Designing a minibinder against ribose-phosphate diphosphokinase

The target was a bacterial ribose-phosphate diphosphokinase.

Target sequence: MAVRDIAVFTGSAHPELAAEICEHLAVPLLPTKISRFANDCIEVQLQGNCRERDVFLIQPLVPPTQEHLAELLFMLDAARGASAGRITVVLPHYAYARSDKKDAPRISIGGRLVADLLTTAGADRVLAMTLHSPQVHGFFSIPVDHLHALRELAHHFRGYDLSNTVVVSPDLGNAKEAAAFARLLGIEVAAGAKQRFADDKVVINSIIGEVGDRDVIVLDDEIAKGSTVFELLARLRERNVRSVRVACTHGLLTDDAVQRLAAEKEIEEIVCTNTVPIPASKRHEKLTVISVAAPLAEAMRRIHNGESVSALFV

Starting binder sequence: SREEEIMELIDNLEVVMPFMAKYAGKVRRAVRAGDDKDAKRYLAHFEDVVEVAENLIEEIRELL

All structures and the effects of all replacements were inferred from computed predictions, not measured.

Round 1 made V15W and Y23N in the binder's first helix, and the complex was predicted to be about as stable as before. Trp15 reached beyond the target's Leu172 to Val189, Ala190, Ala191 and Ile208, and hydrogen-bonded to the Ala175 backbone. Asn23, however, lost the tyrosine's contact with target Gly209 and its hydrogen bond to the Glu210 backbone. Gain and loss may have cancelled. The starting design remained the reference, the best so far and the basis for the next round.

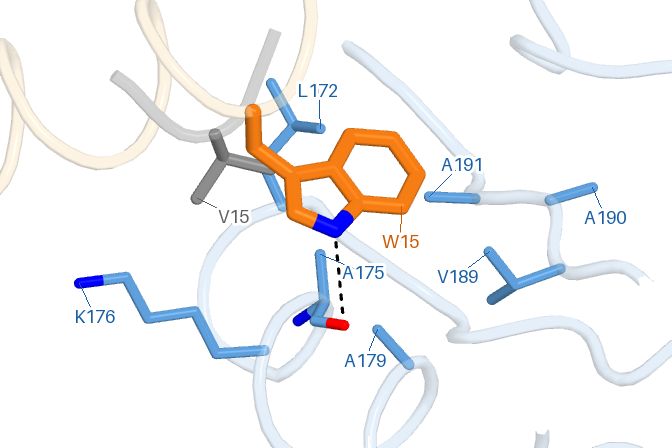
V15W near target Leu172, Ala175 and Val189, with the old side chain gray, the new one orange and target residues blue. Only one of the repeated predictions is pictured each time, with dashes for its possible hydrogen bonds; some don't hold up in repeat predictions, and the text doesn't count them.

Round 2 paired K26Y in the first helix with L56Y in the second, which weakened predicted affinity. Lys26 had formed a salt bridge with target Glu188, while Leu56 had only grazed target Leu172. The variant could not be placed reliably on the target. Losing the charge pair was a plausible cause, but either tyrosine could have contributed.

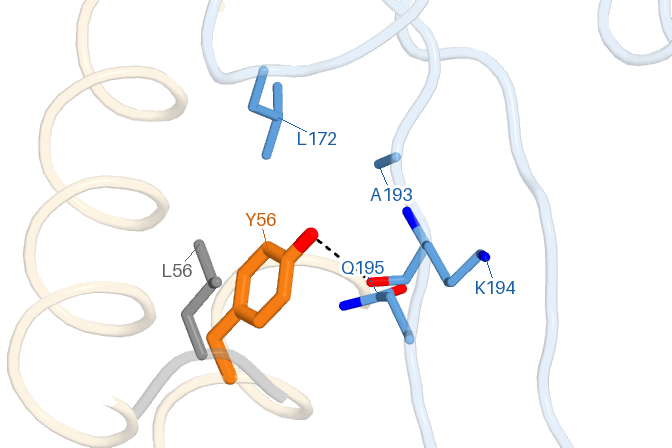
L56Y beside target Leu172, Ala193, Lys194 and Gln195.

In round 3, the V15E and E59D variant engaged the target less strongly than the reference in the prediction. No dependable bound arrangement emerged. Val15 had rested against target Leu172 and Lys176, whereas Glu59, in the second helix, had hardly reached target Arg196. Burying a carboxylate beside leucine may have been costly, even with a lysine nearby.

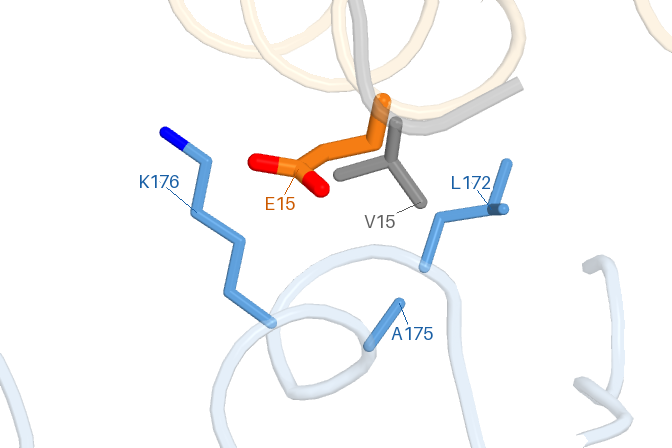
V15E with target Leu172, Ala175 and Lys176.

Round 4 compared N12Y with the reference, and its predicted binding was judged about equivalent. The first-helix tyrosine kept the asparagine's contact with target Leu172 and extended to Gly173. The extra contact brought no clear benefit, and the replacement was dropped.

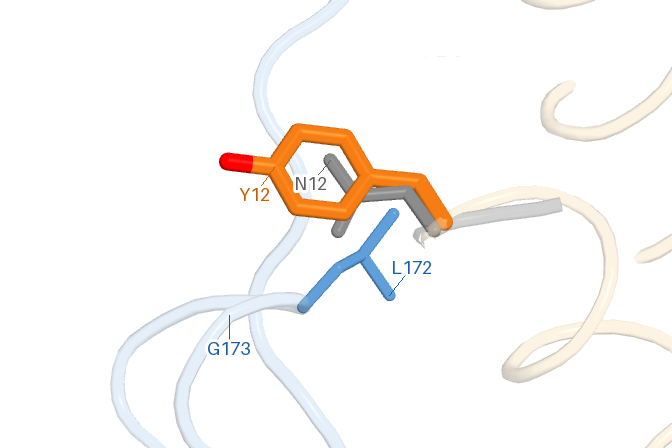
N12Y next to target Leu172 and Gly173.

For predicted binding, E4D in round 5 was essentially neutral. Glu4, near the binder's amino terminus, had just brushed Lys101 in a target loop, and the shorter aspartate made no lasting contact. There was probably little to lose.

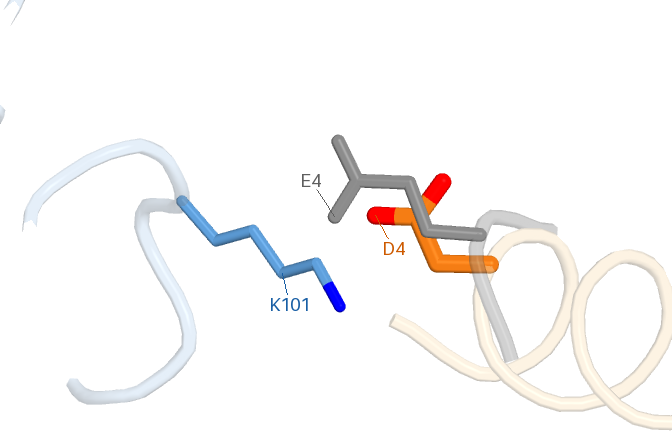
E4D and target Lys101.

With F19Y and K22S in round 6, the complex was predicted to be less stable. In the first helix, Phe19 had lain against target Val189, Ala190, Ala191 and Ile208, and Lys22 had hydrogen-bonded to the Val189 backbone. The variant's placement was uncertain. A hydroxyl may have suited that nonpolar strand surface poorly, or serine may have been too short to keep the hydrogen bond.

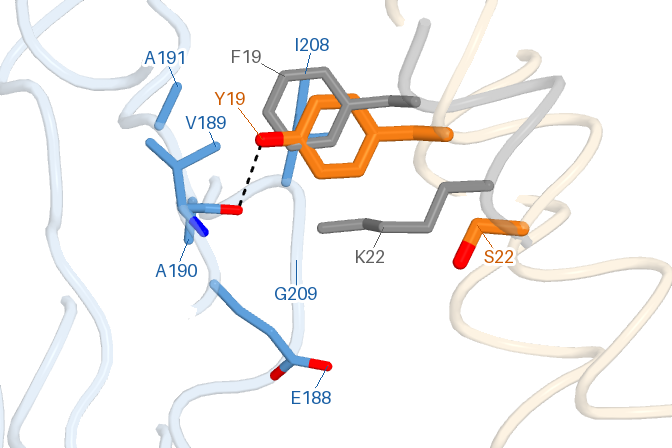
F19Y and K22S with target Glu188, Val189, Ala190, Ala191 and Ile208.

Round 7 introduced D48E and E51R in the second helix, which improved predicted affinity. Neither original residue had touched the target consistently. Glu48, longer than aspartate by a methylene group, formed a salt bridge with target Arg239, while Arg51 found no steady partner. The bridge was the likelier explanation, although neither replacement was tested alone. Both entered the new reference.

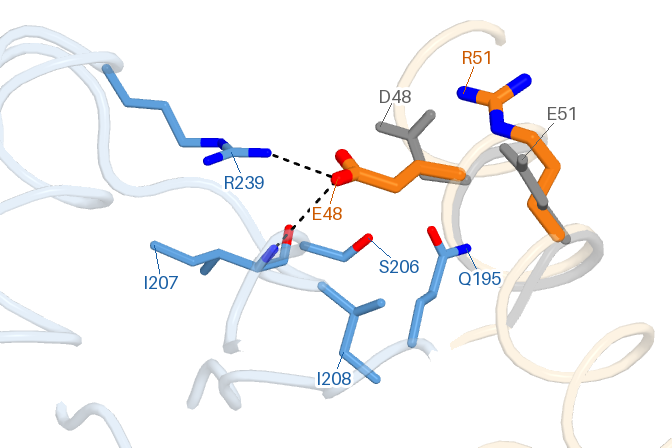
D48E and E51R with target Gln195, Ser206, Ile208 and Arg239.

In round 8, the F19M and E62D variant was modelled as engaging the target about as strongly as the reference, which was retained. Met19 kept target Ile208 but lost Val189 and Ala190. Near the binder's carboxyl terminus, Asp62 gave up the salt bridge that Glu62 had made with target Arg196. New contacts elsewhere, including a salt bridge from binder Asp11 to target Lys176, may have compensated.

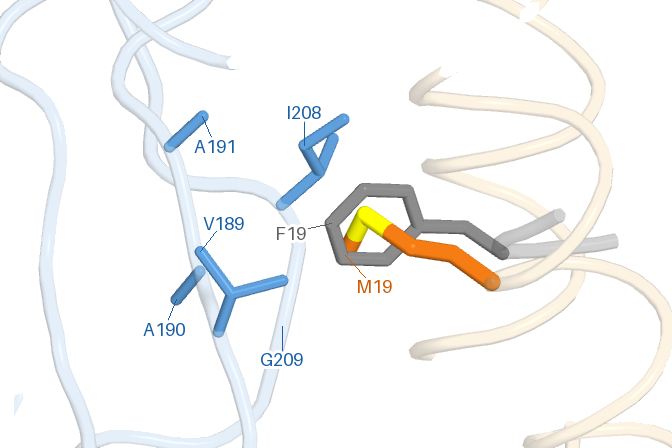
F19M with target Val189, Ala190, Ala191 and Ile208.

Round 9 set Y42F against the reference, and computed binding was about the same. Either ring at this second-helix position only skimmed target Glu210, suggesting that the hydroxyl contributed little. Tyr42 stayed.

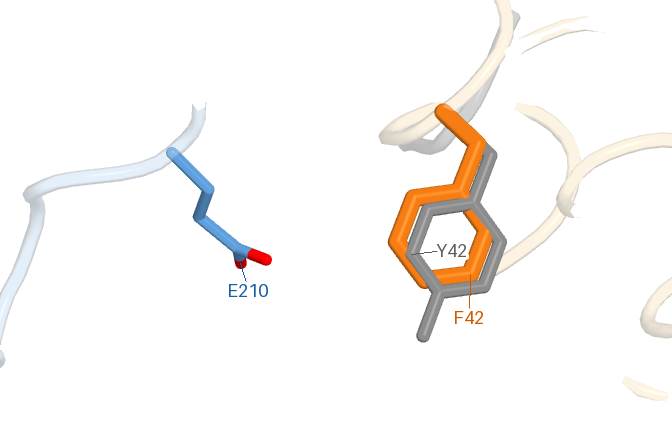
Y42F near target Glu210.

In round 10, F19N with E62H was strongly detrimental to predicted binding. Asn19 retained only target Ile208, and His62 lost the bridge to target Arg196. Binder Tyr23, Lys26 and Val49 also lost their respective contacts with target Gly209, Glu188 and Ile208. Round 8 had tolerated similar losses at positions 19 and 62, so a small polar residue at 19 may have unsettled the wider interface in a way that nonpolar methionine did not. A role for His62 could not be excluded.

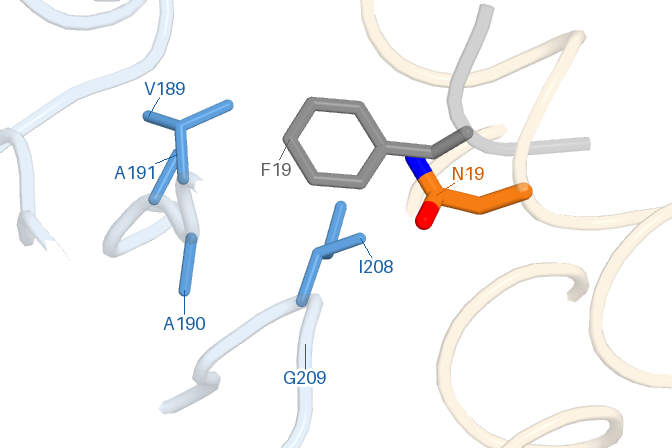
F19N with target Val189, Ala190, Ile208 and Gly209.

Once the binder acquired E59Q in round 11, the complex was predicted to be more stable. Gln59 settled against target Arg196, which the glutamate had scarcely touched. Binder Val52 and Asn55 gained contact with target Gln195, and Asn55 hydrogen-bonded to the Arg196 backbone. Although glutamate might seem the natural partner for arginine, the neutral amide apparently let the second helix sit better along this strand. E59Q was carried forward.

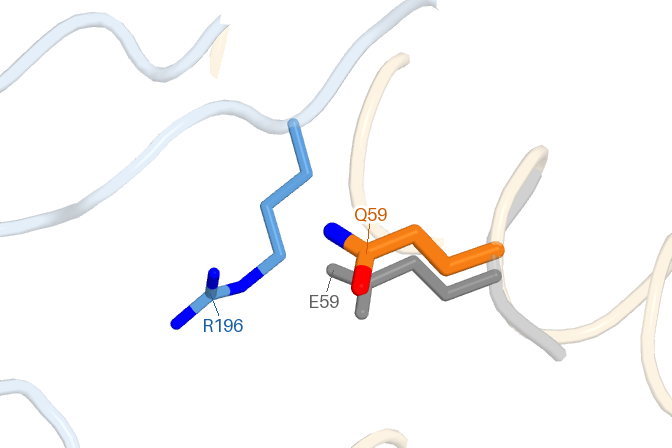
E59Q beside target Arg196.

Round 12 tested V15Y, which greatly weakened predicted affinity. Valine had fitted against target Leu172 and Lys176, but the tyrosine variant had no trustworthy bound position, so contacts could not explain the result. Bulk alone was an unlikely cause, since the larger tryptophan had been tolerated alongside Y23N.

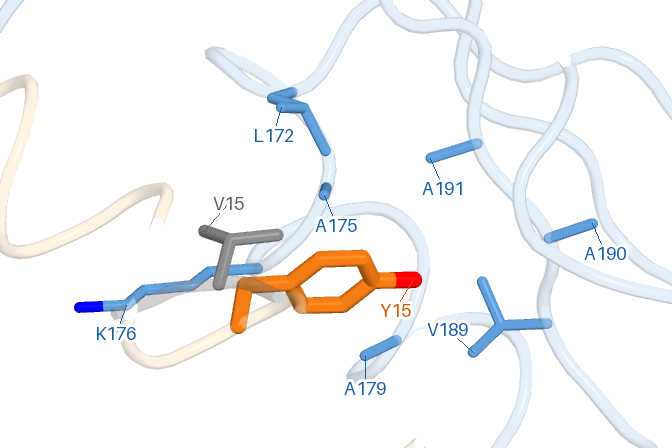
V15Y with target Leu172, Ala175, Lys176 and Val189.

The E4Q variant of round 13 was expected to engage the target about as strongly as the reference and was not kept. Glu4 had no persistent contact in this reference, and Gln4 only grazed target Lys101. As in round 5, the position appeared peripheral.

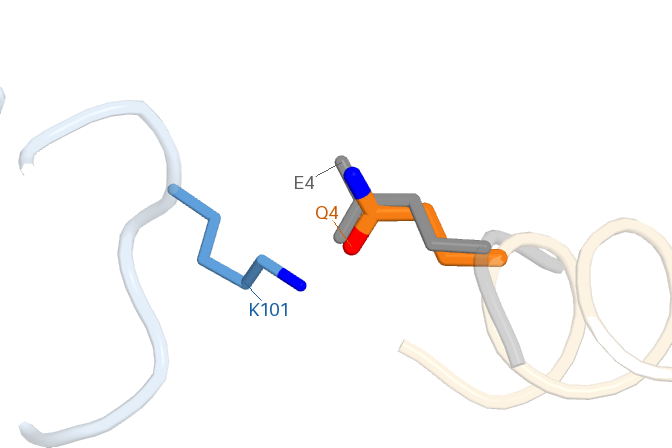
E4Q and target Lys101.

Round 14 weighed V49A with Q59E against the reference, and predicted binding was judged worse. Ala49, in the second helix, still touched target Ile208, while Glu59 lost hold of target Arg196. Undoing round 11 probably accounted for some of the decline, and alanine's smaller nonpolar surface may have added to it. A new salt bridge from binder Lys22 to target Glu188 was among the gains that failed to compensate.

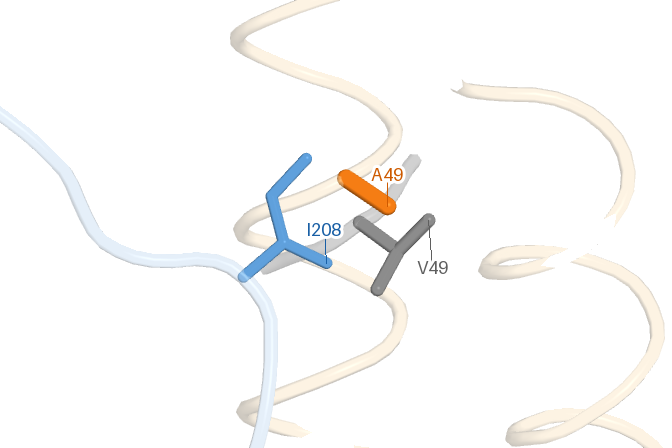
V49A beside target Ile208.

As far as predicted binding went, N12D with V49I in round 15 was beneficial, and both were kept. Asp12 still met target Leu172 and Ile49 still met target Ile208, while binder Lys22 lost its hydrogen bond to target Val189. These contacts did not explain the gain. Isoleucine may have filled the space against Ile208 more fully, but neither replacement was isolated.

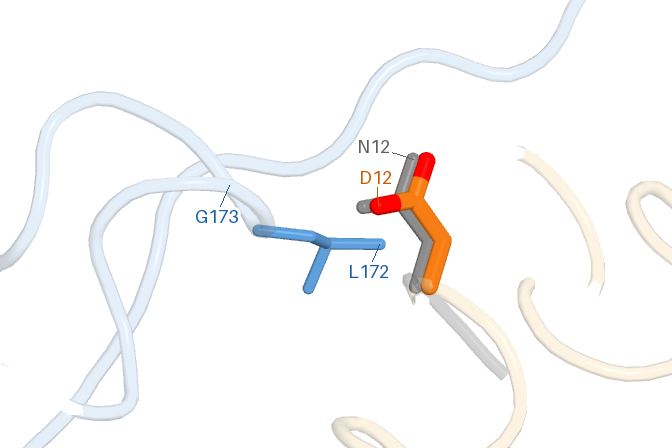
N12D next to target Leu172 and Gly173.

The best design overall carried N12D, D48E, V49I, E51R and E59Q. It was predicted to bind far better than the starting design, with a confidently modelled interface.

Final binder sequence: SREEEIMELIDDLEVVMPFMAKYAGKVRRAVRAGDDKDAKRYLAHFEEIVRVAENLIEQIRELL

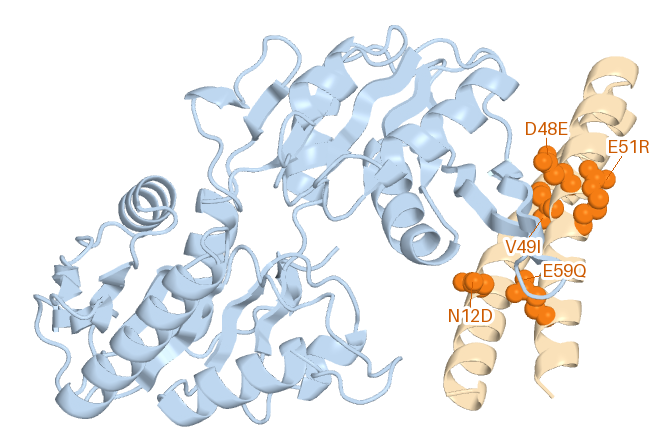
The whole final complex, with the target pale blue, the binder pale orange and side chains that differ from the start as orange spheres.

The predictions favored a nonpolar core, with binder Val15 and Val16 against target Leu172, Phe19 across target Val189, Ala190 and Ile208, and Ile49 and Val52 against target Ile208. Around it, they favored complementary charges: binder Glu8, Lys26, Arg41 and Glu48 paired with target Lys101, Glu188, Glu210 and Arg239, respectively. Neutral amides at binder positions 55 and 59 suited the target's Gln195 and Arg196, and binder Tyr23 hydrogen-bonded to the target's Glu210 backbone. Several of these positions were never varied, so their roles rested on modelled contacts alone.

Binder positions 4, 12 and 42 tolerated the replacements tried. The predictions argued most directly against tyrosine at 15 and against glutamate in place of glutamine at 59. With less certainty, because the replacements came in pairs, they also disfavored glutamate at 15, polar groups at 19, tyrosines at 26 and 56, and a smaller side chain at 49.